The target is a glutamyl-tRNA amidotransferase from Candidatus Spechtbacteria, or possibly a single domain of that protein.

Target sequence: MSAKKQVQQDLVVATKQNDELVRSVLRLLLSEINLKEIELGKKEEGLSEEEIQQVVLREMKKRVEAVEQYTRGGREELAARERDEAEVLKKYAPEQIGDEELISIIDDTIKKVGASNISDIGKVMRGVMAAVGSRADGSRVSAMVRERLSR

The starting binder is a 92-residue miniprotein: MSEEERLKEILLKAVREAAEEHGYKVESEFALLIEDVIDTEFILKDKDGEYVLFFVLYDGGKLSVEKSYGMDPEERMKLFESAKKKFKELRQ

Folding the sequences together gives this model.
């Protein structure tokens, strides 16, 4: 079953259960998927599973950033709501790769492309991102690659 | 057509008309009818060409507007009140 259909089914369940939090989050997620379909001209074929995963990750990132922003501003009740929303979205996110496995992939890639310094970061990033896809955030990977290339 | 299906169609029409009167182009409209809950989604395009999301819920005989991204809260409420008025008129 596609991720979009799973979101649709879970929205129906949340509505029947009168679960305002889950219903609100899933309605917005489905709408962001629909909007991305319009933007990419894919209304008939729909988004690929990877494209849907990217929408989920983007929506989660918005909430994580909002949590930090509200926390700094002393708005803990708003931060708590954003945190709860991010947790709902987590069900649909691809499982993230752990640091040990990511370091191993980075080191293997460095060896395969013959990278020796920071000027090689582009080659390393392309190889690592091809291997991990959406299982690791690009800024997380970039930071680790920079660290590894500086050793 | 069930009463709930009729209300769904009336709500969609009310929101579409309100949006058009307020200068939005309706790019997509969608509704889920779940028991007696009507959950509508509108993807609108404003005069600057930007997409905004607008949601109206009918539950327990009451209309409410949901939080969305991309629309000013004051404008969202103005649009919602316009849609609510049209919904009441069309039901009669």
């Amino acid at each position: 079953m596609s991720a979009k259909k799973q979101v649709q089914q879970d929205l129906v369940v949340a509505t029947k259960q009168n679960d305002e939090l889950v219903r609100s989050v899933l309605r917005l997620l489905l709408s962001e998927i629909n909007l991305k379909e319009i933007e990419l001209g894919k209304k008939e074929e729909g988004l690929s599973e990877e494209e849907i995963q990217q929408v989920v990750l983007r929506e989660m990132k918005k909430r994580v950033e909002a949590v930090e922003q509200y926390t700094r501003g002393g708005r803990e009740e708003l931060a708590a709501r954003e945190r709860d929303e991010a947790e709902v979205l987590k069900k649909y996110a691809p499982e993230q790769i752990g640091d040990e496995e990511l370091i191993s992939i980075i080191d293997d890639t460095i060896k395969k492309v013959g990278a020796s310094n920071i000027s090689d970061i582009g080659k390393v990033m392309r190889g690592v991102m091809a291997a991990v896809g959406s299982r690791a955030d690009g800024s997380r990977v970039s930071a680790m690659v920079r660290e590894r290339l500086s050793r | 057509m069930s009463e709930e299906e009729r209300l769904k169609e009336i709500l969609l029409k009310a929101v579409r008309e309100a949006a058009e009167e307020h200068g939005y182009k309706v790019e997509s409209e969608f509704a889920l009818l779940i028991e007696d809950v009507i959950d509508t989604e509108f993807i609108l395009k404003d005069k600057d060409g930007e997409y905004v999301l607008f949601f109206v819920l009918y539950d327990g005989g009451k209309l409410s507007v949901e939080k969305s991204y991309g629309m000013d809260p004051e404008e969202r409420m103005k649009l919602f009140e316009s849609a609510k008025k049209k919904f009441k008129e069309l039901r009669q």

The site is mostly helical. It spans target residues Q8 to K16 and E20 to E39, with K43 in a loop beyond, and mixes hydrophobic side chains (L11, V12, L28, L30, L35, I38) with polar and charged ones (R23, R27, S31, N34). The binder meets it with three strands and nearby loops.

All structures and outcomes here come from a structure prediction model rather than from measurement, so real binding may differ. Each variant is built on and compared with the template, meaning the best design so far.

## L57E

Binder L57, on the third strand, only grazes target R23 and R27. Can L57E be regarded as beneficial for predicted engagement of the target?

No, it is predicted to be detrimental. The glutamate forms a salt bridge with target R23, as does binder D39, but binder E66 loses its own bridge to that arginine. The acids may be competing for one partner, and glutamate is also less suited to a strand than leucine. The starting design remains the template.

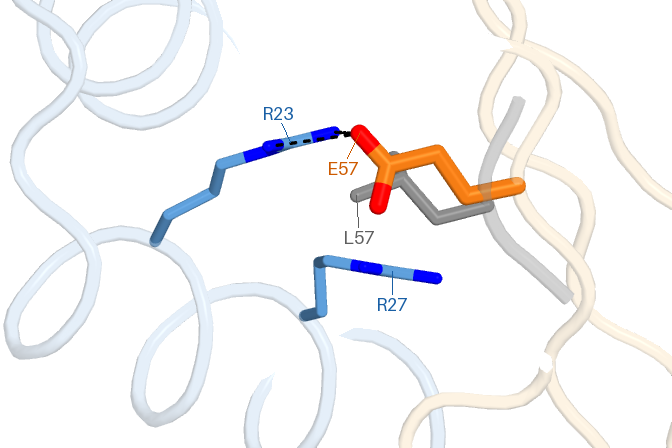
L57E beside target R23 and R27, with the old side chain in gray, the new one in orange and target residues in blue. Here and below, any dashes link polar atoms that lie close in one sampled model; the text counts only contacts that most of the models share.

## F55Y

Binder F55, also on the third strand, rests against target R27, L28 and S31. If F55Y were made, would modelled binding suffer?

Yes, modelled binding would suffer. The tyrosine keeps the contact with target R27 and hydrogen-bonds to S31, but no longer packs against L28 or S31. The hydroxyl probably costs more in nonpolar fit than its hydrogen bond returns, and F55 stays.

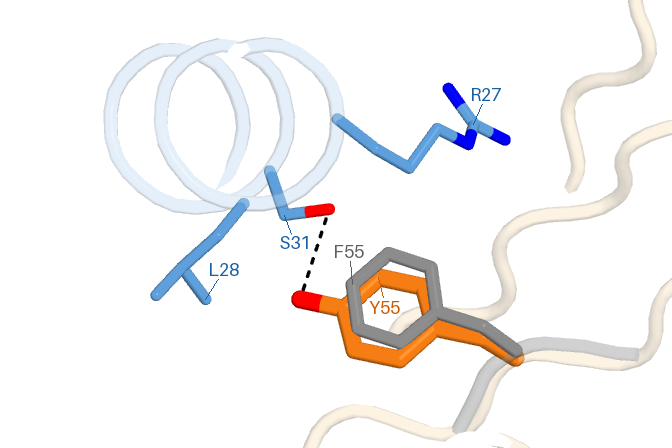
F55Y with target R27, L28 and S31.

## E35F and E66I

Both positions lie in binder loops. E35 brushes target K16, while E66 forms salt bridges with target R23 and R27 and sits near the like-charged E20. Before I order E35F with E66I, tell me: is the pair expected to hurt binding?

Yes, predicted binding suffers badly, and the pair is dropped. The model finds no reliable placement for the binder, so there are no new contacts to interpret. Replacing two loop charges with hydrophobic groups could disturb both the loops and their electrostatics, but neither substitution can be singled out.

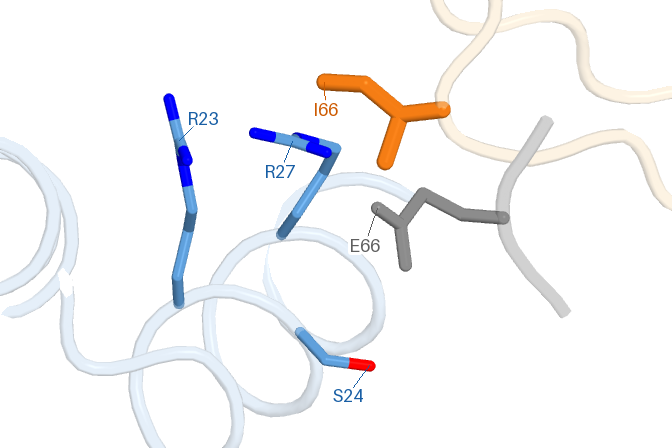
E66I with target R23, S24 and R27.

## Y51G and L53Y

On the binder's third strand, Y51 covers target L35, I38 and E39, and L53 touches target S31. How does the variant with Y51G and L53Y fare against the template in the prediction?

It fares worse and is set aside. G51 makes no lasting contact, Y53 hydrogen-bonds to target E32, and the binder shifts. Binder L32 trades target L11 for Q8, and binder I34 loses target T15 and K16. Removing the ring at 51 plausibly loosens an anchor, though the new tyrosine may contribute to the shift.

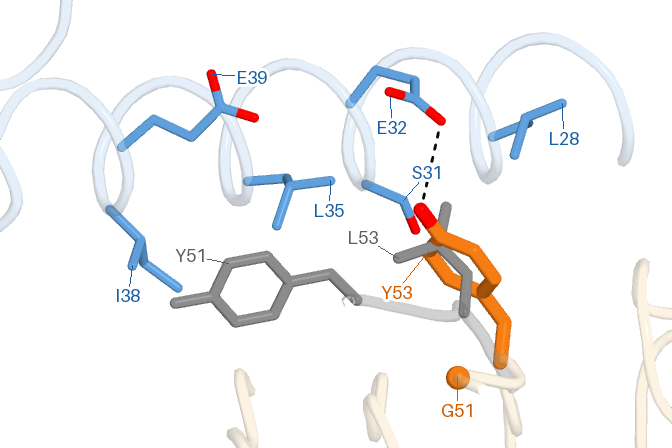
Y51G and L53Y with target L28, S31, E32, L35, I38 and E39.

## I34V

Binder I34, on the first strand, lies against target V12, T15 and K16. Does the I34V variant outperform the template in predicted binding?

Yes, it is predicted to outperform, and it becomes the template. Valine keeps the same partners, and binder L32 now reaches target V12 too. Valine retains the branching that suits a strand, and having one less carbon may let it settle closer to the helix.

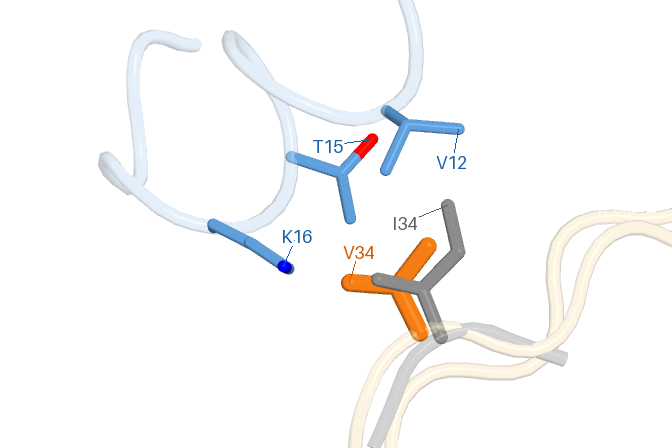
I34V with target V12, T15 and K16.

## Y51W and L57F

Binder Y51 still covers target L35, I38 and E39, while binder L57 barely reaches target R23. Can Y51W with L57F be regarded as beneficial for modelled engagement?

No, the pair is detrimental in the model and is not kept. Tryptophan meets the same residues as tyrosine, and phenylalanine only skims target R23 and R27. The added bulk gains little, but the contacts do not explain the decline.

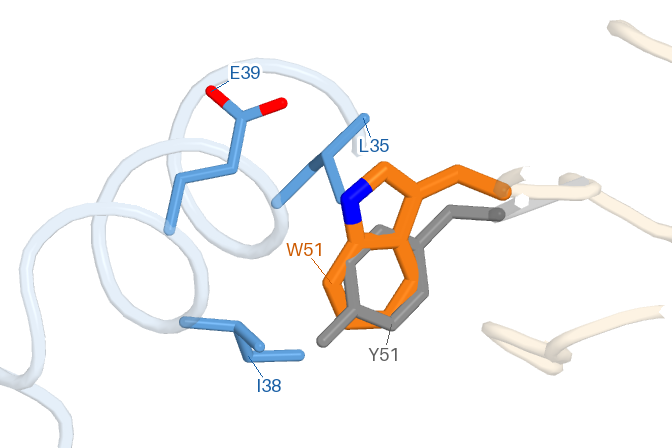
Y51W with target L35, I38 and E39.

## K67G

Binder K67, in a loop, makes only a faint contact with target E85. If K67G were made, would predicted binding suffer?

Yes, it is predicted to suffer greatly, so K67 stays. Glycine has no persistent target contact, binder E66 loses its salt bridge with target R23, and binder E41 loses its hydrogen bond to target N34. Glycine may make the loop too flexible to hold its neighbours in place. A residue can matter even when it hardly touches the target.

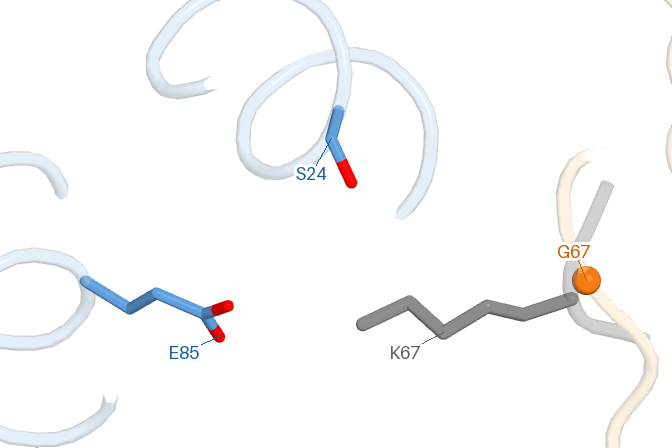
K67G with target S24 and E85.

## F30E

Binder F30, on the first strand, makes glancing contact with target R27. Before I put F30E on the order sheet, does the model say it hurts binding?

No, it is actually expected to help, and it joins I34V in the template. The glutamate hydrogen-bonds to target N34. The likely benefit is that a poorly used hydrophobic ring gives way to a polar group with a partner.

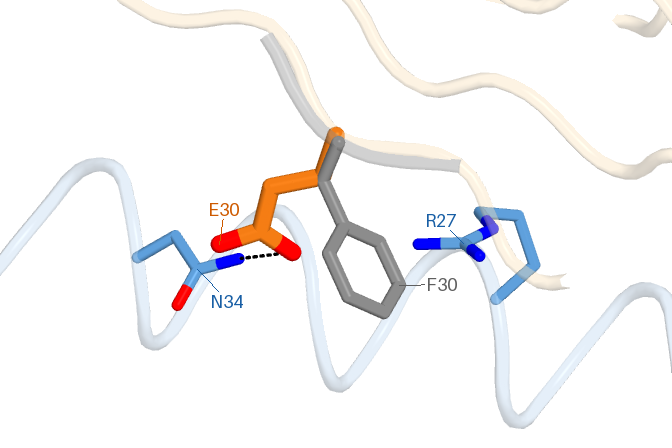
F30E with target R27 and N34.

## E41Y and E66M

Binder E41, on the second strand, packs against target R27 and S31, forms a salt bridge with R27, and hydrogen-bonds to S31 and N34. Binder E66 pairs with target R23. Briefly, how does the variant with E41Y and E66M fare against the template in predicted binding?

It fares worse in the model, leaving the template unchanged. Both new side chains lean on target R27, and the polar bonds of both glutamates are gone. The new packing seems too limited to compensate, although the cost cannot be divided between the substitutions.

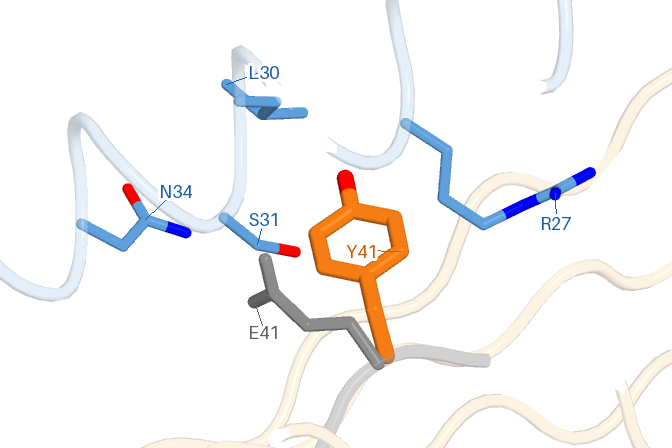
E41Y with target R27, L30, S31 and N34.

## E27M

Binder E27, on the first strand, lies against target I38. Does the E27M variant outperform the template in modelled binding?

No, they are predicted to perform alike, and E27 stays. Methionine only brushes target I38, so its greater hydrophobicity apparently finds little use at this edge.

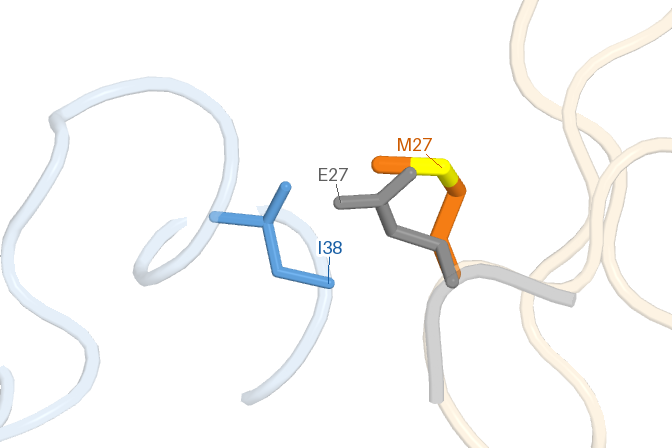
E27M with target I38.

## E41L and L53F

Binder E41 holds its polar network with target R27, S31 and N34, while binder L53 touches target S31. Can E41L with L53F be regarded as beneficial for predicted engagement?

Yes, the pair is predicted to be beneficial, and both substitutions enter the template. L41 packs against target R27 and L30, and F53 spreads across target L28, S31, E32 and L35. Binder E66 loses its bridge to target R23 but gains a hydrogen bond to S24.

Broader nonpolar contact probably outweighs the lost polar bonds. The earlier tyrosines at these positions made no such broad contact, but they also came paired with other changes, and no variant isolates either L41 or F53.

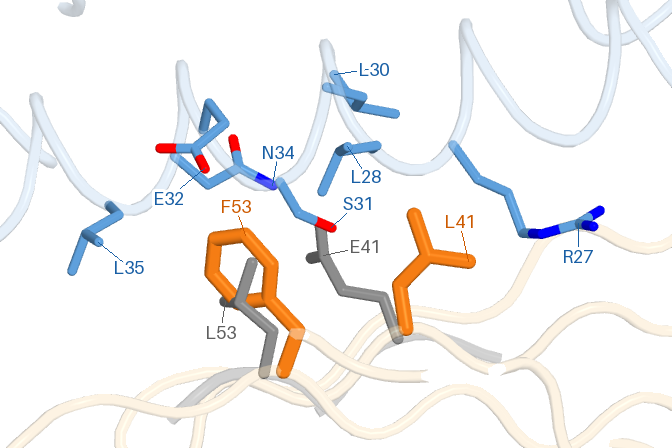
E41L and L53F with target R27, L28, L30, S31, E32, N34 and L35.

## E66K

Binder E66 now hydrogen-bonds to target S24 and forms a salt bridge with R27, while still sitting near the acidic E20. If E66K were made, would computed binding suffer?

No, it is expected to hold steady, and the template keeps E66. Lysine packs against target R27, binder D39 loses its bridge to target R23, and binder E30 gains a hydrogen bond to target Q8. Relief from repulsion by target E20 may offset the losses. The negative charge at 66 appears dispensable in this template.

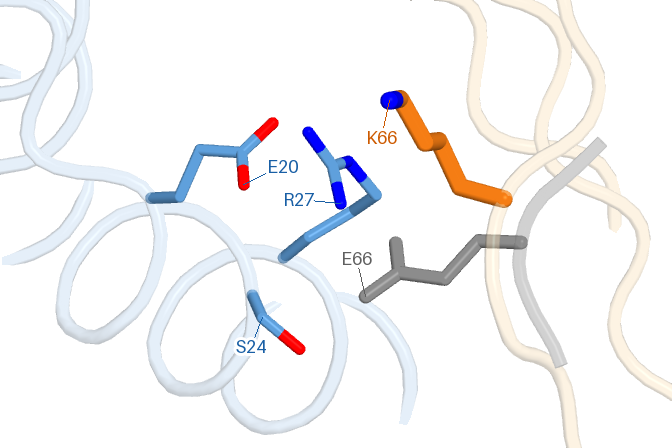
E66K with target E20, S24 and R27.

## E35D

Binder E35 lightly touches target K16 from its loop. Before I order E35D, is it predicted to hurt binding?

No, it is essentially neutral in the model and is not adopted. Aspartate keeps the charge and the same faint contact, so side-chain length seems to matter little here.

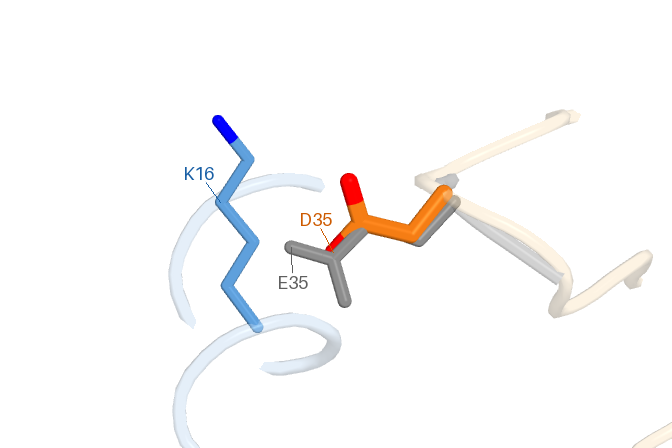
E35D with target K16.

## S28N

Binder S28, on the first strand, just reaches target I38. How is the S28N variant expected to fare against the template?

It is expected to fare about equally, so S28 stays. Asparagine skims target N34, I38 and K43, probably too lightly to add anything.

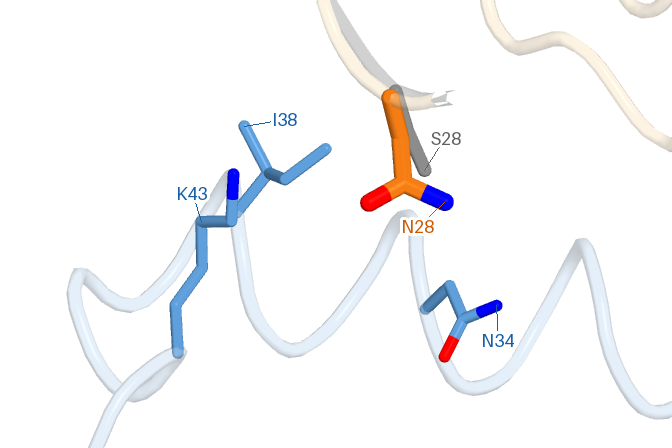
S28N with target N34, I38 and K43.

## E27Y

In this template, binder E27 makes a backbone hydrogen bond to target K43. Does the E27Y variant outperform the template in predicted binding?

No, it is predicted to underperform and is discarded. Tyrosine keeps the backbone bond and packs against target I38. However, binder F55 loses target L28, binder D39 stops packing against target R27, and binder E66 loses its hydrogen bond to target S24. Since flexible methionine was tolerated in an earlier template, the bulky ring may be nudging the centre of the interface out of place.

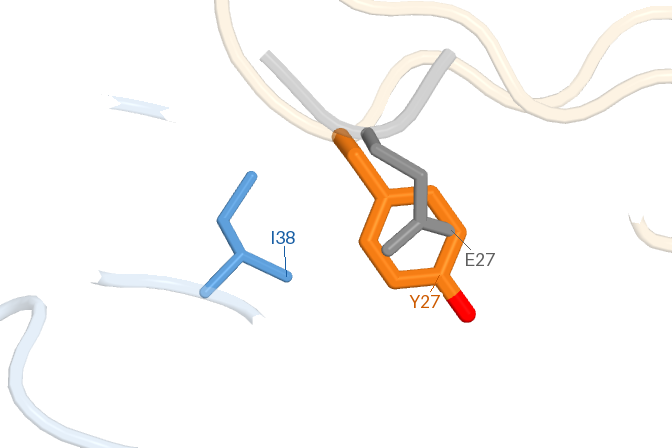
E27Y with target I38.

## The resulting design

The best design carries F30E, I34V, E41L and L53F. It is predicted to bind far better than the starting design, and the model is confident about its interface.

Final sequence: MSEEERLKEILLKAVREAAEEHGYKVESEEALLVEDVIDTLFILKDKDGEYVFFFVLYDGGKLSVEKSYGMDPEERMKLFESAKKKFKELRQ

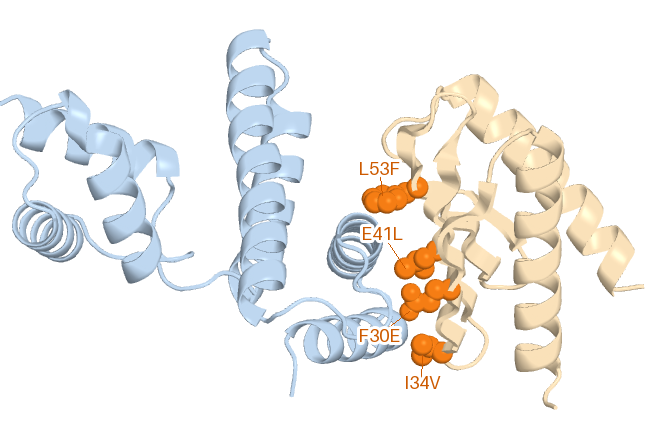
The final complex, with the target in pale blue, the binder in pale orange and the side chains that differ from the start as orange spheres.

## What this target wants

The predictions favor a nonpolar centre on the binder's strands. Phenylalanines at 53 and 55 cover the surface around target L28 and S31, and leucine at 41, tested together with F53, meets target R27 and L30. Binder I43 and Y51 flank target L35. On the other target helix, binder L32, V34 and V37 cover the stretch from L11 to K16, with valine preferred to isoleucine at 34.

Around this centre, the predictions favor glutamate at binder position 30, bonded to target N34. Binder D39, D59 and E66 pair with target R23 or R27, although 66 also accepts lysine. Modest changes at binder positions 27, 28 and 35 make little predicted difference.

The model disfavors glycine at binder position 67, a hydroxyl on F55, glutamate at 57 and tyrosine at 27. Paired changes also advise caution about removing or enlarging Y51, or making both 35 and 66 hydrophobic. Above all, the predictions favor side chains that fit while preserving the central packing, since a new bond or contact can come at the expense of existing ones.